A histidine sits on a strand of the target, a DUF2442 domain-containing protein from Thiodictyon, with acidic side chains nearby. The starting antibody Fv meets it with a phenylalanine and other ring-shaped side chains, and meets the acids with arginines and serines. All structures and binding changes here come from computation, not from the lab.

Target sequence: MTGSVKGKAVHFDDRFLHVELEDGRIISTPMLWYTDLQSATMRELKNCVFICHGTGIEWPDLDYHLSIESMLAFHSERQAA

Starting design: VH: QVQLQQSGPELVRPGASVKMSCKASGYNFTSGRVHWVKQRPGQALEWIGMIAVRREIVTLNQKFRGKATLNVDKSSNTAYMQLSSLTSEDSAVYYCARLSPSTGYWGQGTTLTVSS VL: DIQMTQSPASLSASVGETVTITCRASENIGGFLTWYQQKQGKSPQLLVYNADNLAEGVPSRFSGSGSGTQFSLKINSLQPEDFGGYFCQHPGEKMFTFGGGTKLEVK

Structure prediction before any mutation:
Amino acid sequence: MTGSVKGKAVHFDDRFLHVELEDGRIISTPMLWYTDLQSATMRELKNCVFICHGTGIEWPDLDYHLSIESMLAFHSERQAA
Amino acid sequence: QVQLQQSGPELVRPGASVKMSCKASGYNFTSGRVHWVKQRPGQALEWIGMIAVRREIVTLNQKFRGKATLNVDKSSNTAYMQLSSLTSEDSAVYYCARLSPSTGYWGQGTTLTVSS
Amino acid sequence: DIQMTQSPASLSASVGETVTITCRASENIGGFLTWYQQKQGKSPQLLVYNADNLAEGVPSRFSGSGSGTQFSLKINSLQPEDFGGYFCQHPGEKMFTFGGGTKLEVK
């Protein structure tokens, strides 16, 4: 049985996006992967909510979202900054 | 309160280009994105692409590369789409929209008719 | 690219009936599915977001369900104003995809 990865908290620092999961893991991915987040103000970045039963994160001011499961997968397109 | 007001209907000849507009109000246009969607009569919706306004980053459906060009004018809160090398297959209603997993605001549509 | 397969393409029903429309995703999309209503000649109107959240102002006779690859829109006790078009939409990171649509007609 596999289920979707669910987040419970989001944190930022100058290098990483951190998502704390309900199962106790923390996923950290480089902020450089997220072009839309790089140009956002701190107020816009902090205004984020979990969506889709905790499997996604949305930034309403930016019209941007990501799936938490996508943070676990390597995508060569995300290495460009 | 979010409103997307699109330009009026267009009647054009094959081979021409057309530019249509979408004026946004009721939200922070610059921080958001504008989507464009095609709907031929009696047909399903087709996503054309989107433009992230602040950095003017365009993402297009591969089907529309070379056909559609997306631009914005931040000072007037207006998005533009240009369609080139028009054929009868381009006759459709075109919507601009503000889309996310939790929102969906649509303009009223611009009807494009391509006829000889 | 993720494909959305919507069924049925058309549906006839009477006022007061309950109907269900389905969408299937070609791969697991979690809860990233939106339902719209579209009356002929009009822009789409949001019904359900995040698979099962009812949009503001939408009557409670509408409900969405599902996750992963299988999703449904249910309309209980159809009203005359419910006849028209319905479609699902998946908001991907780089590609937004739409189901083929369902035309709900009065019997």

Numbering runs sequentially along each chain, following no antibody scheme. The histidine is the target's H65.

If the heavy-chain R98I + light-chain F32L + light-chain P91A variant were made, would it lose grip on the target? Yes, its grip is predicted to loosen. Isoleucine gives up the arginine's salt bridge to target D63 and hydrogen bond to the P60 backbone. Leucine still meets target C52, H65 and S67 but misses I51, T55 and G56, which the phenylalanine covers. Alanine keeps the proline's backbone bond to H65. The first two mutations are the likelier causes, and the starting design stays.

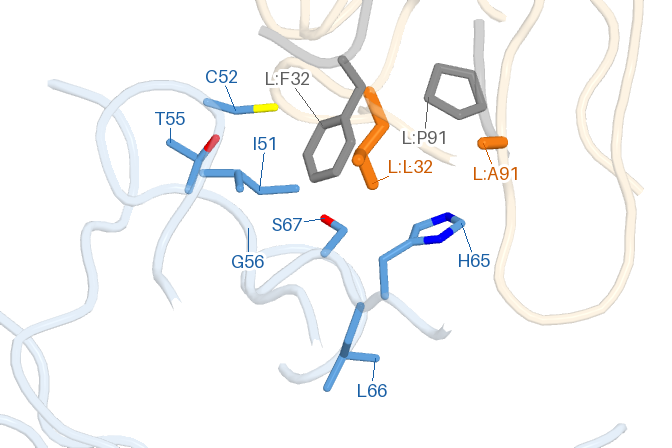
Light-chain F32L and P91A near target I51, C52 and H65, with old side chains gray, new ones orange and target residues blue. Here and below, any dashes link polar atoms that lie close in one sampled model; the text counts only contacts that most of the models share.

Suppose heavy-chain G32D + R33W + S102T were present. Would this binder become a poorer binder of the target? Yes, a far poorer one, by prediction, and its placement becomes too uncertain to read contacts. Plausibly, aspartate is unwelcome beside target D61 and D63, and tryptophan cannot replace the arginine's salt bridge to D36, but the effects cannot be separated.

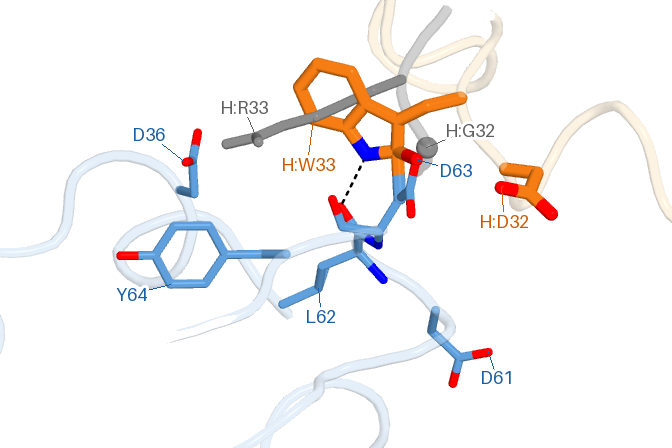
Heavy-chain R33W and G32D with target D36, D61, D63 and Y64.

Tighter or looser binding after heavy-chain S31V + heavy-chain A52H + light-chain F32Q? Looser, the prediction says, again without a reliable arrangement. Valine lacks the hydroxyl that bonds to the target's D61 backbone, histidine adds bulk near D36, and glutamine replaces a broad aromatic surface with a polar one. Any of these could contribute.

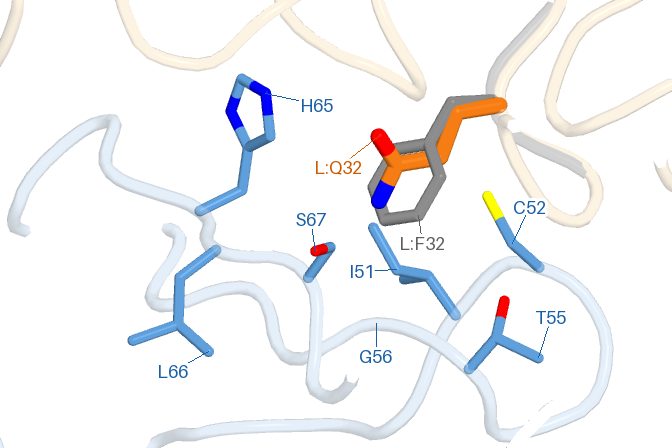
Light-chain F32Q with target I51, C52, H65 and S67.

If the binder carried heavy-chain R98D, would its binding to the target get stronger? No, it is expected to weaken instead. The arginine pairs with target D63 and bonds to the P60 backbone, whereas aspartate does neither and brings a negative charge close to D63. This lone mutation suggests that repulsion compounds the lost contacts.

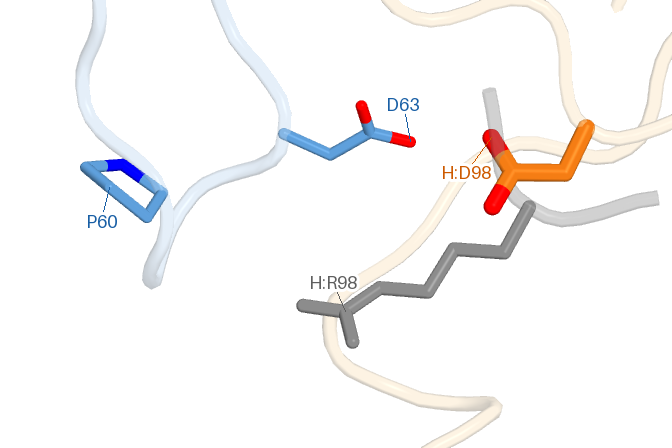
Heavy-chain R98D with target P60 and D63.

Does heavy-chain S100E + light-chain G92K improve binding, or is it a liability? Neither; it is predicted to be about neutral. Glutamate trades the serine's hydrogen bond to target E58 for bonds to H65 and contact with D63 and Y64, which may offset its charge. Lysine, like the glycine, only grazes target H65. Neither mutation is kept.

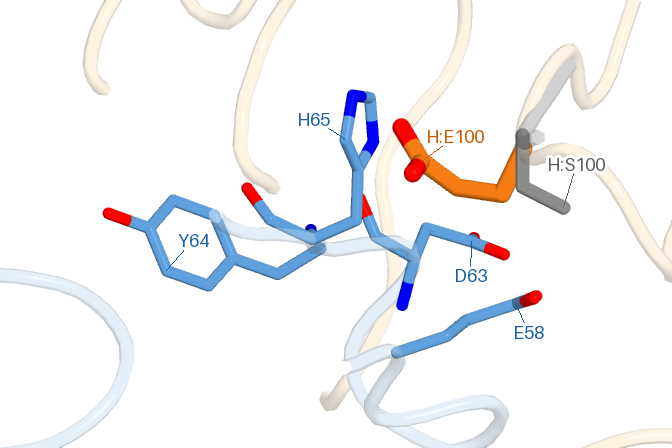
Heavy-chain S100E with target E58, D63, Y64 and H65.

Would a heavy-chain S31T + light-chain N28F + light-chain F32D variant lose grip on the target? Yes, its modelled grip loosens. Threonine preserves the bond to the target's D61 backbone, and the new phenylalanine reaches E69. Aspartate touches target C52 and bonds to H65, but leaves I51, T55, G56 and S67 without the old ring. That lost cover is the likeliest cost.

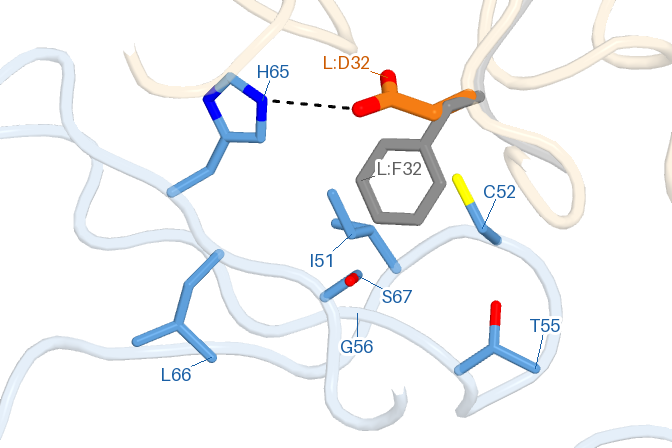
Light-chain F32D with target I51, C52, H65 and S67.

Suppose heavy-chain R54N + heavy-chain S100D + light-chain F96Y were present. Would this make a poorer binder? Yes, a poorer one is predicted. Asparagine loses the arginine's links to target E44 and S39, and tyrosine makes less contact with H65 than phenylalanine does. Aspartate swaps the serine's hydrogen bond for like charge near target E58 and D63; perhaps it is too short to find H65 as glutamate does. The three may share the blame.

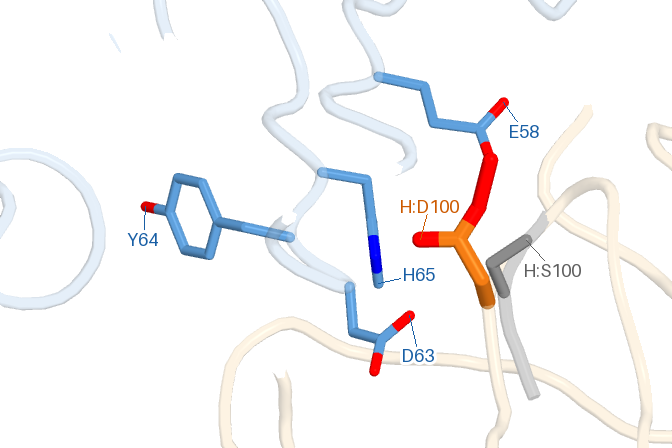
Heavy-chain S100D with target E58, D63, Y64 and H65.

Tighter or looser binding after heavy-chain S102N? Neither, really, as computed. The asparagine amide bonds to target E58 just as the serine hydroxyl does, so either small donor seems adequate. Other contacts shift, and heavy-chain R98 loses its salt bridge to target D63 with no net penalty. The serine stays.

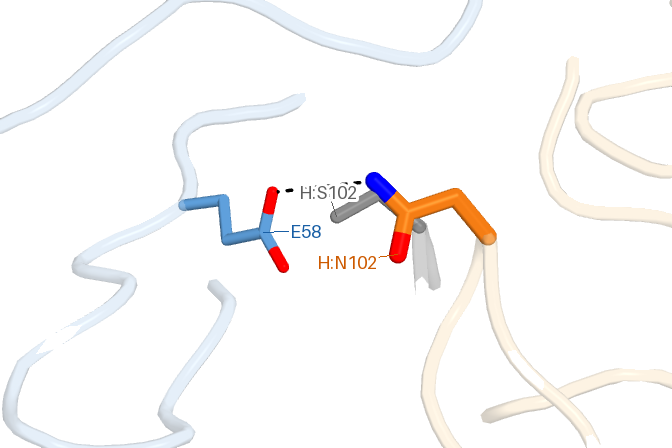
Heavy-chain S102N with target E58.

With heavy-chain L99Y, would binding get stronger? No, predicted binding stays about the same. The leucine hardly reaches target D63, while tyrosine rests against H65. However, light-chain F96 loses its own contact with that histidine, so one ring may simply be standing in for another. The mutation is not kept.

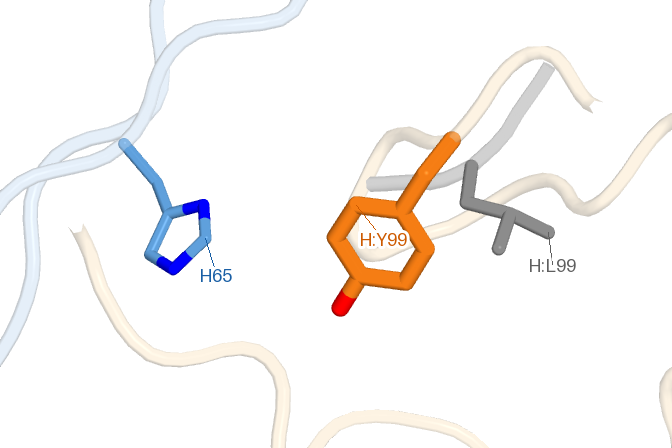
Heavy-chain L99Y with target H65.

Does heavy-chain R54K improve binding, or is it a liability? Neither; it is modelled as neutral. Lysine keeps the salt bridge to target E44 and drops the bond to the S39 backbone, while heavy-chain R55 gains a bond to that serine. Positive charge seems to matter more here than the arginine's shape. The starting design remains the best design so far.

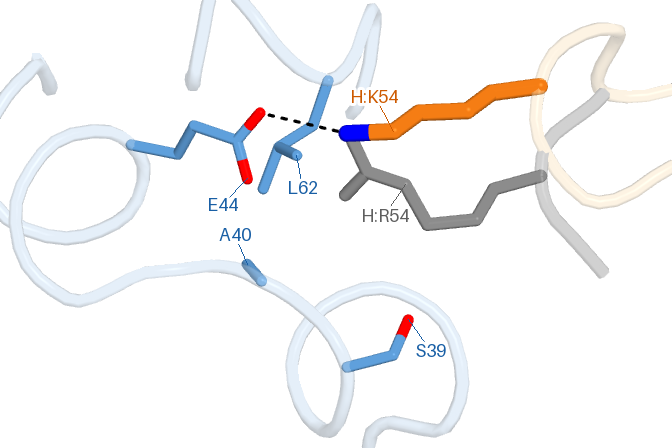
Heavy-chain R54K with target S39 and E44.

If the heavy-chain R33N + light-chain G31Q + light-chain D52N variant were made, would it lose grip? Yes, a looser grip is expected. The heavy-chain asparagine still bonds to target D63 but lacks the arginine's salt bridge to D36 and contact with Y64. On the light chain, glutamine adds contact with target C52 and H53, and asparagine keeps the aspartate's bond to H53. The losses at heavy-chain 33 are the probable cause.

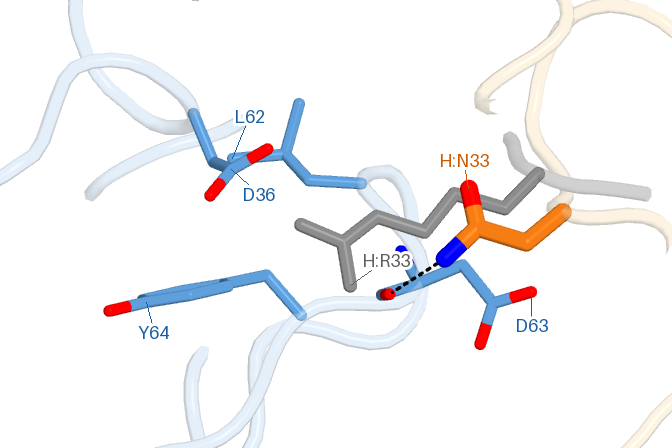
Heavy-chain R33N with target D36, D63 and Y64.

Suppose light-chain G30A were present. Would this become a poorer binder? No, a better one, according to the prediction. The glycine just brushes target S4 and the alanine just brushes T55, so contacts do not explain the gain. Alanine may steady the loop by limiting backbone freedom. This variant becomes the best design so far.

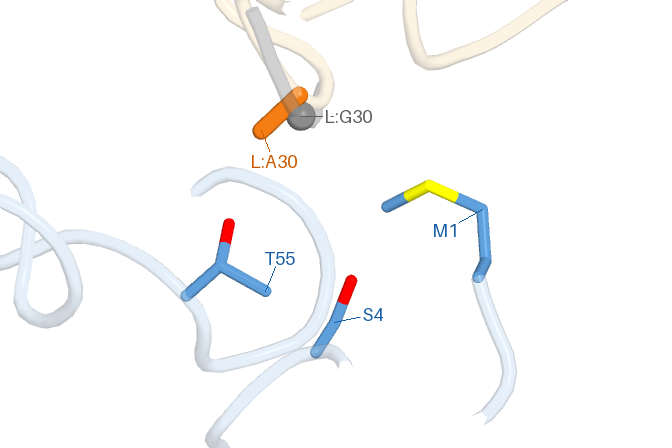
Light-chain G30A with target M1, S4 and T55.

Tighter or looser binding after heavy-chain R33K + light-chain A30L? Tighter, by prediction. Lysine keeps the salt bridge to target D36 and the backbone bond to D63, though it no longer lies against Y64. Leucine extends to target E69, which alanine does not reach. Retained charge and added surface may explain the result, but neither mutation is tested alone. Both are carried forward.

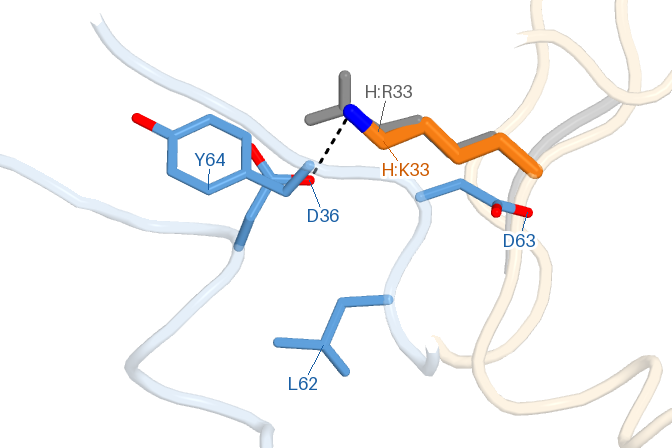
Heavy-chain R33K with target D36, D63 and Y64.

If the binder carried heavy-chain T103K + light-chain G31A + light-chain K94Y, would its binding get stronger? Yes, it is computed to get stronger. Where threonine has no lasting contact, lysine pairs with target D63 and bonds to the P60 backbone. Alanine settles against target C52, which glycine only skims. Tyrosine gives up a salt bridge to target E77 but bonds to D36 and lies against Y64, E77 and R78. Light-chain L30 loses its contact with target E69. Each mutation plausibly helps, and all three join the best design so far.

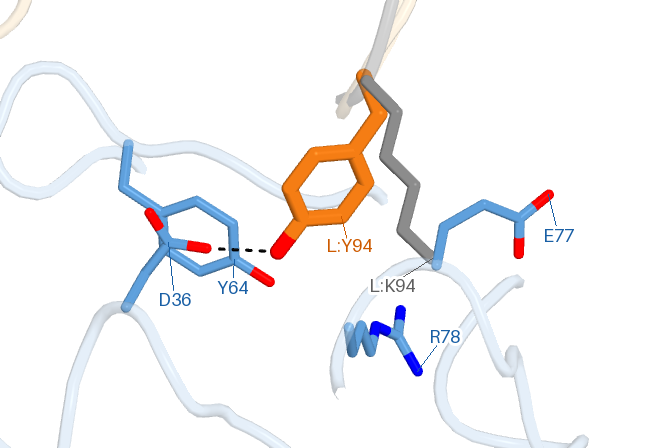
Light-chain K94Y with target D36, Y64, E77 and R78.

Does heavy-chain S102V + light-chain F32S + light-chain Y94V improve binding, or is it a liability? It is predicted to be a large liability. The heavy-chain valine touches target I51 but cannot make the serine's bond to E58. On the light chain, serine retains only a faint contact with target C52, and valine loses everything the tyrosine reaches. Removing two rings and a donor together probably leaves too little interface, so none is kept.

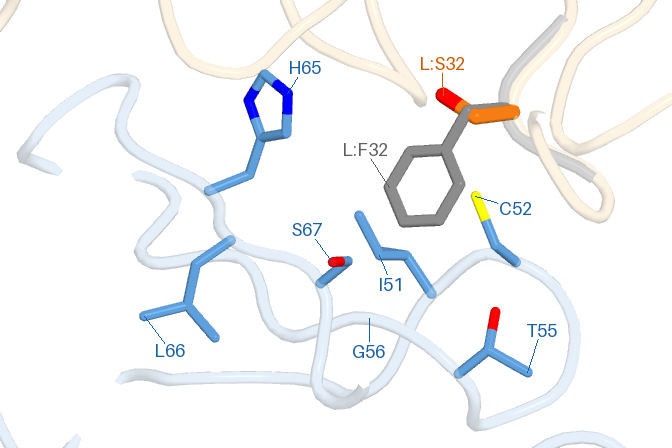
Light-chain F32S with target I51, C52, H65 and S67.

The best design overall carries heavy-chain R33K + T103K and light-chain G30L + G31A + K94Y. Its interface is confidently modelled, and its predicted binding is far better than the start's.

Final design: VH: QVQLQQSGPELVRPGASVKMSCKASGYNFTSGKVHWVKQRPGQALEWIGMIAVRREIVTLNQKFRGKATLNVDKSSNTAYMQLSSLTSEDSAVYYCARLSPSKGYWGQGTTLTVSS VL: DIQMTQSPASLSASVGETVTITCRASENILAFLTWYQQKQGKSPQLLVYNADNLAEGVPSRFSGSGSGTQFSLKINSLQPEDFGGYFCQHPGEYMFTFGGGTKLEVK

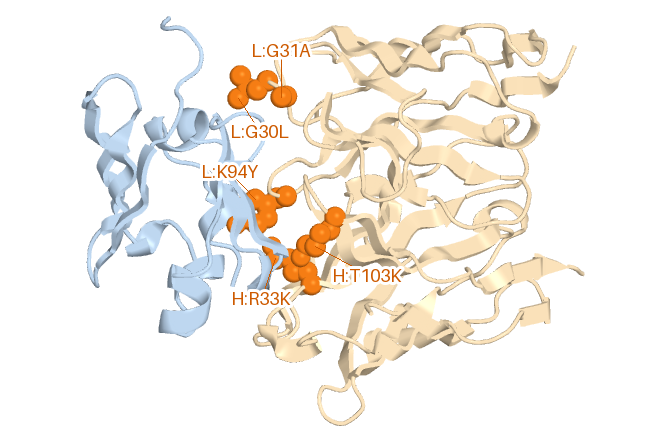
The final complex, with the target pale blue, the binder pale orange and side chains that differ from the start as orange spheres.

What does this target want from a binder? The predictions favor positive side chains facing its acids: heavy-chain 33 at target D36, 54 at E44, and 98 and 103 at D63. Lysine serves at 33, 54 and 103. They also favor small hydrogen-bond donors at heavy-chain 100 and 102, facing target E58.

On the light chain, they favor phenylalanine at 32 over target I51, C52, H65 and S67; every variant replacing it fares worse, though always with other mutations present. Tyrosine at light-chain 94 appears to suit target D36 and Y64, and small or aliphatic side chains appear preferable to glycine at light-chain 30 and 31. The changes to avoid are aspartate near target E58 or D63, loss of positive charge beside the target's acids, and shrinking those two aromatic side chains.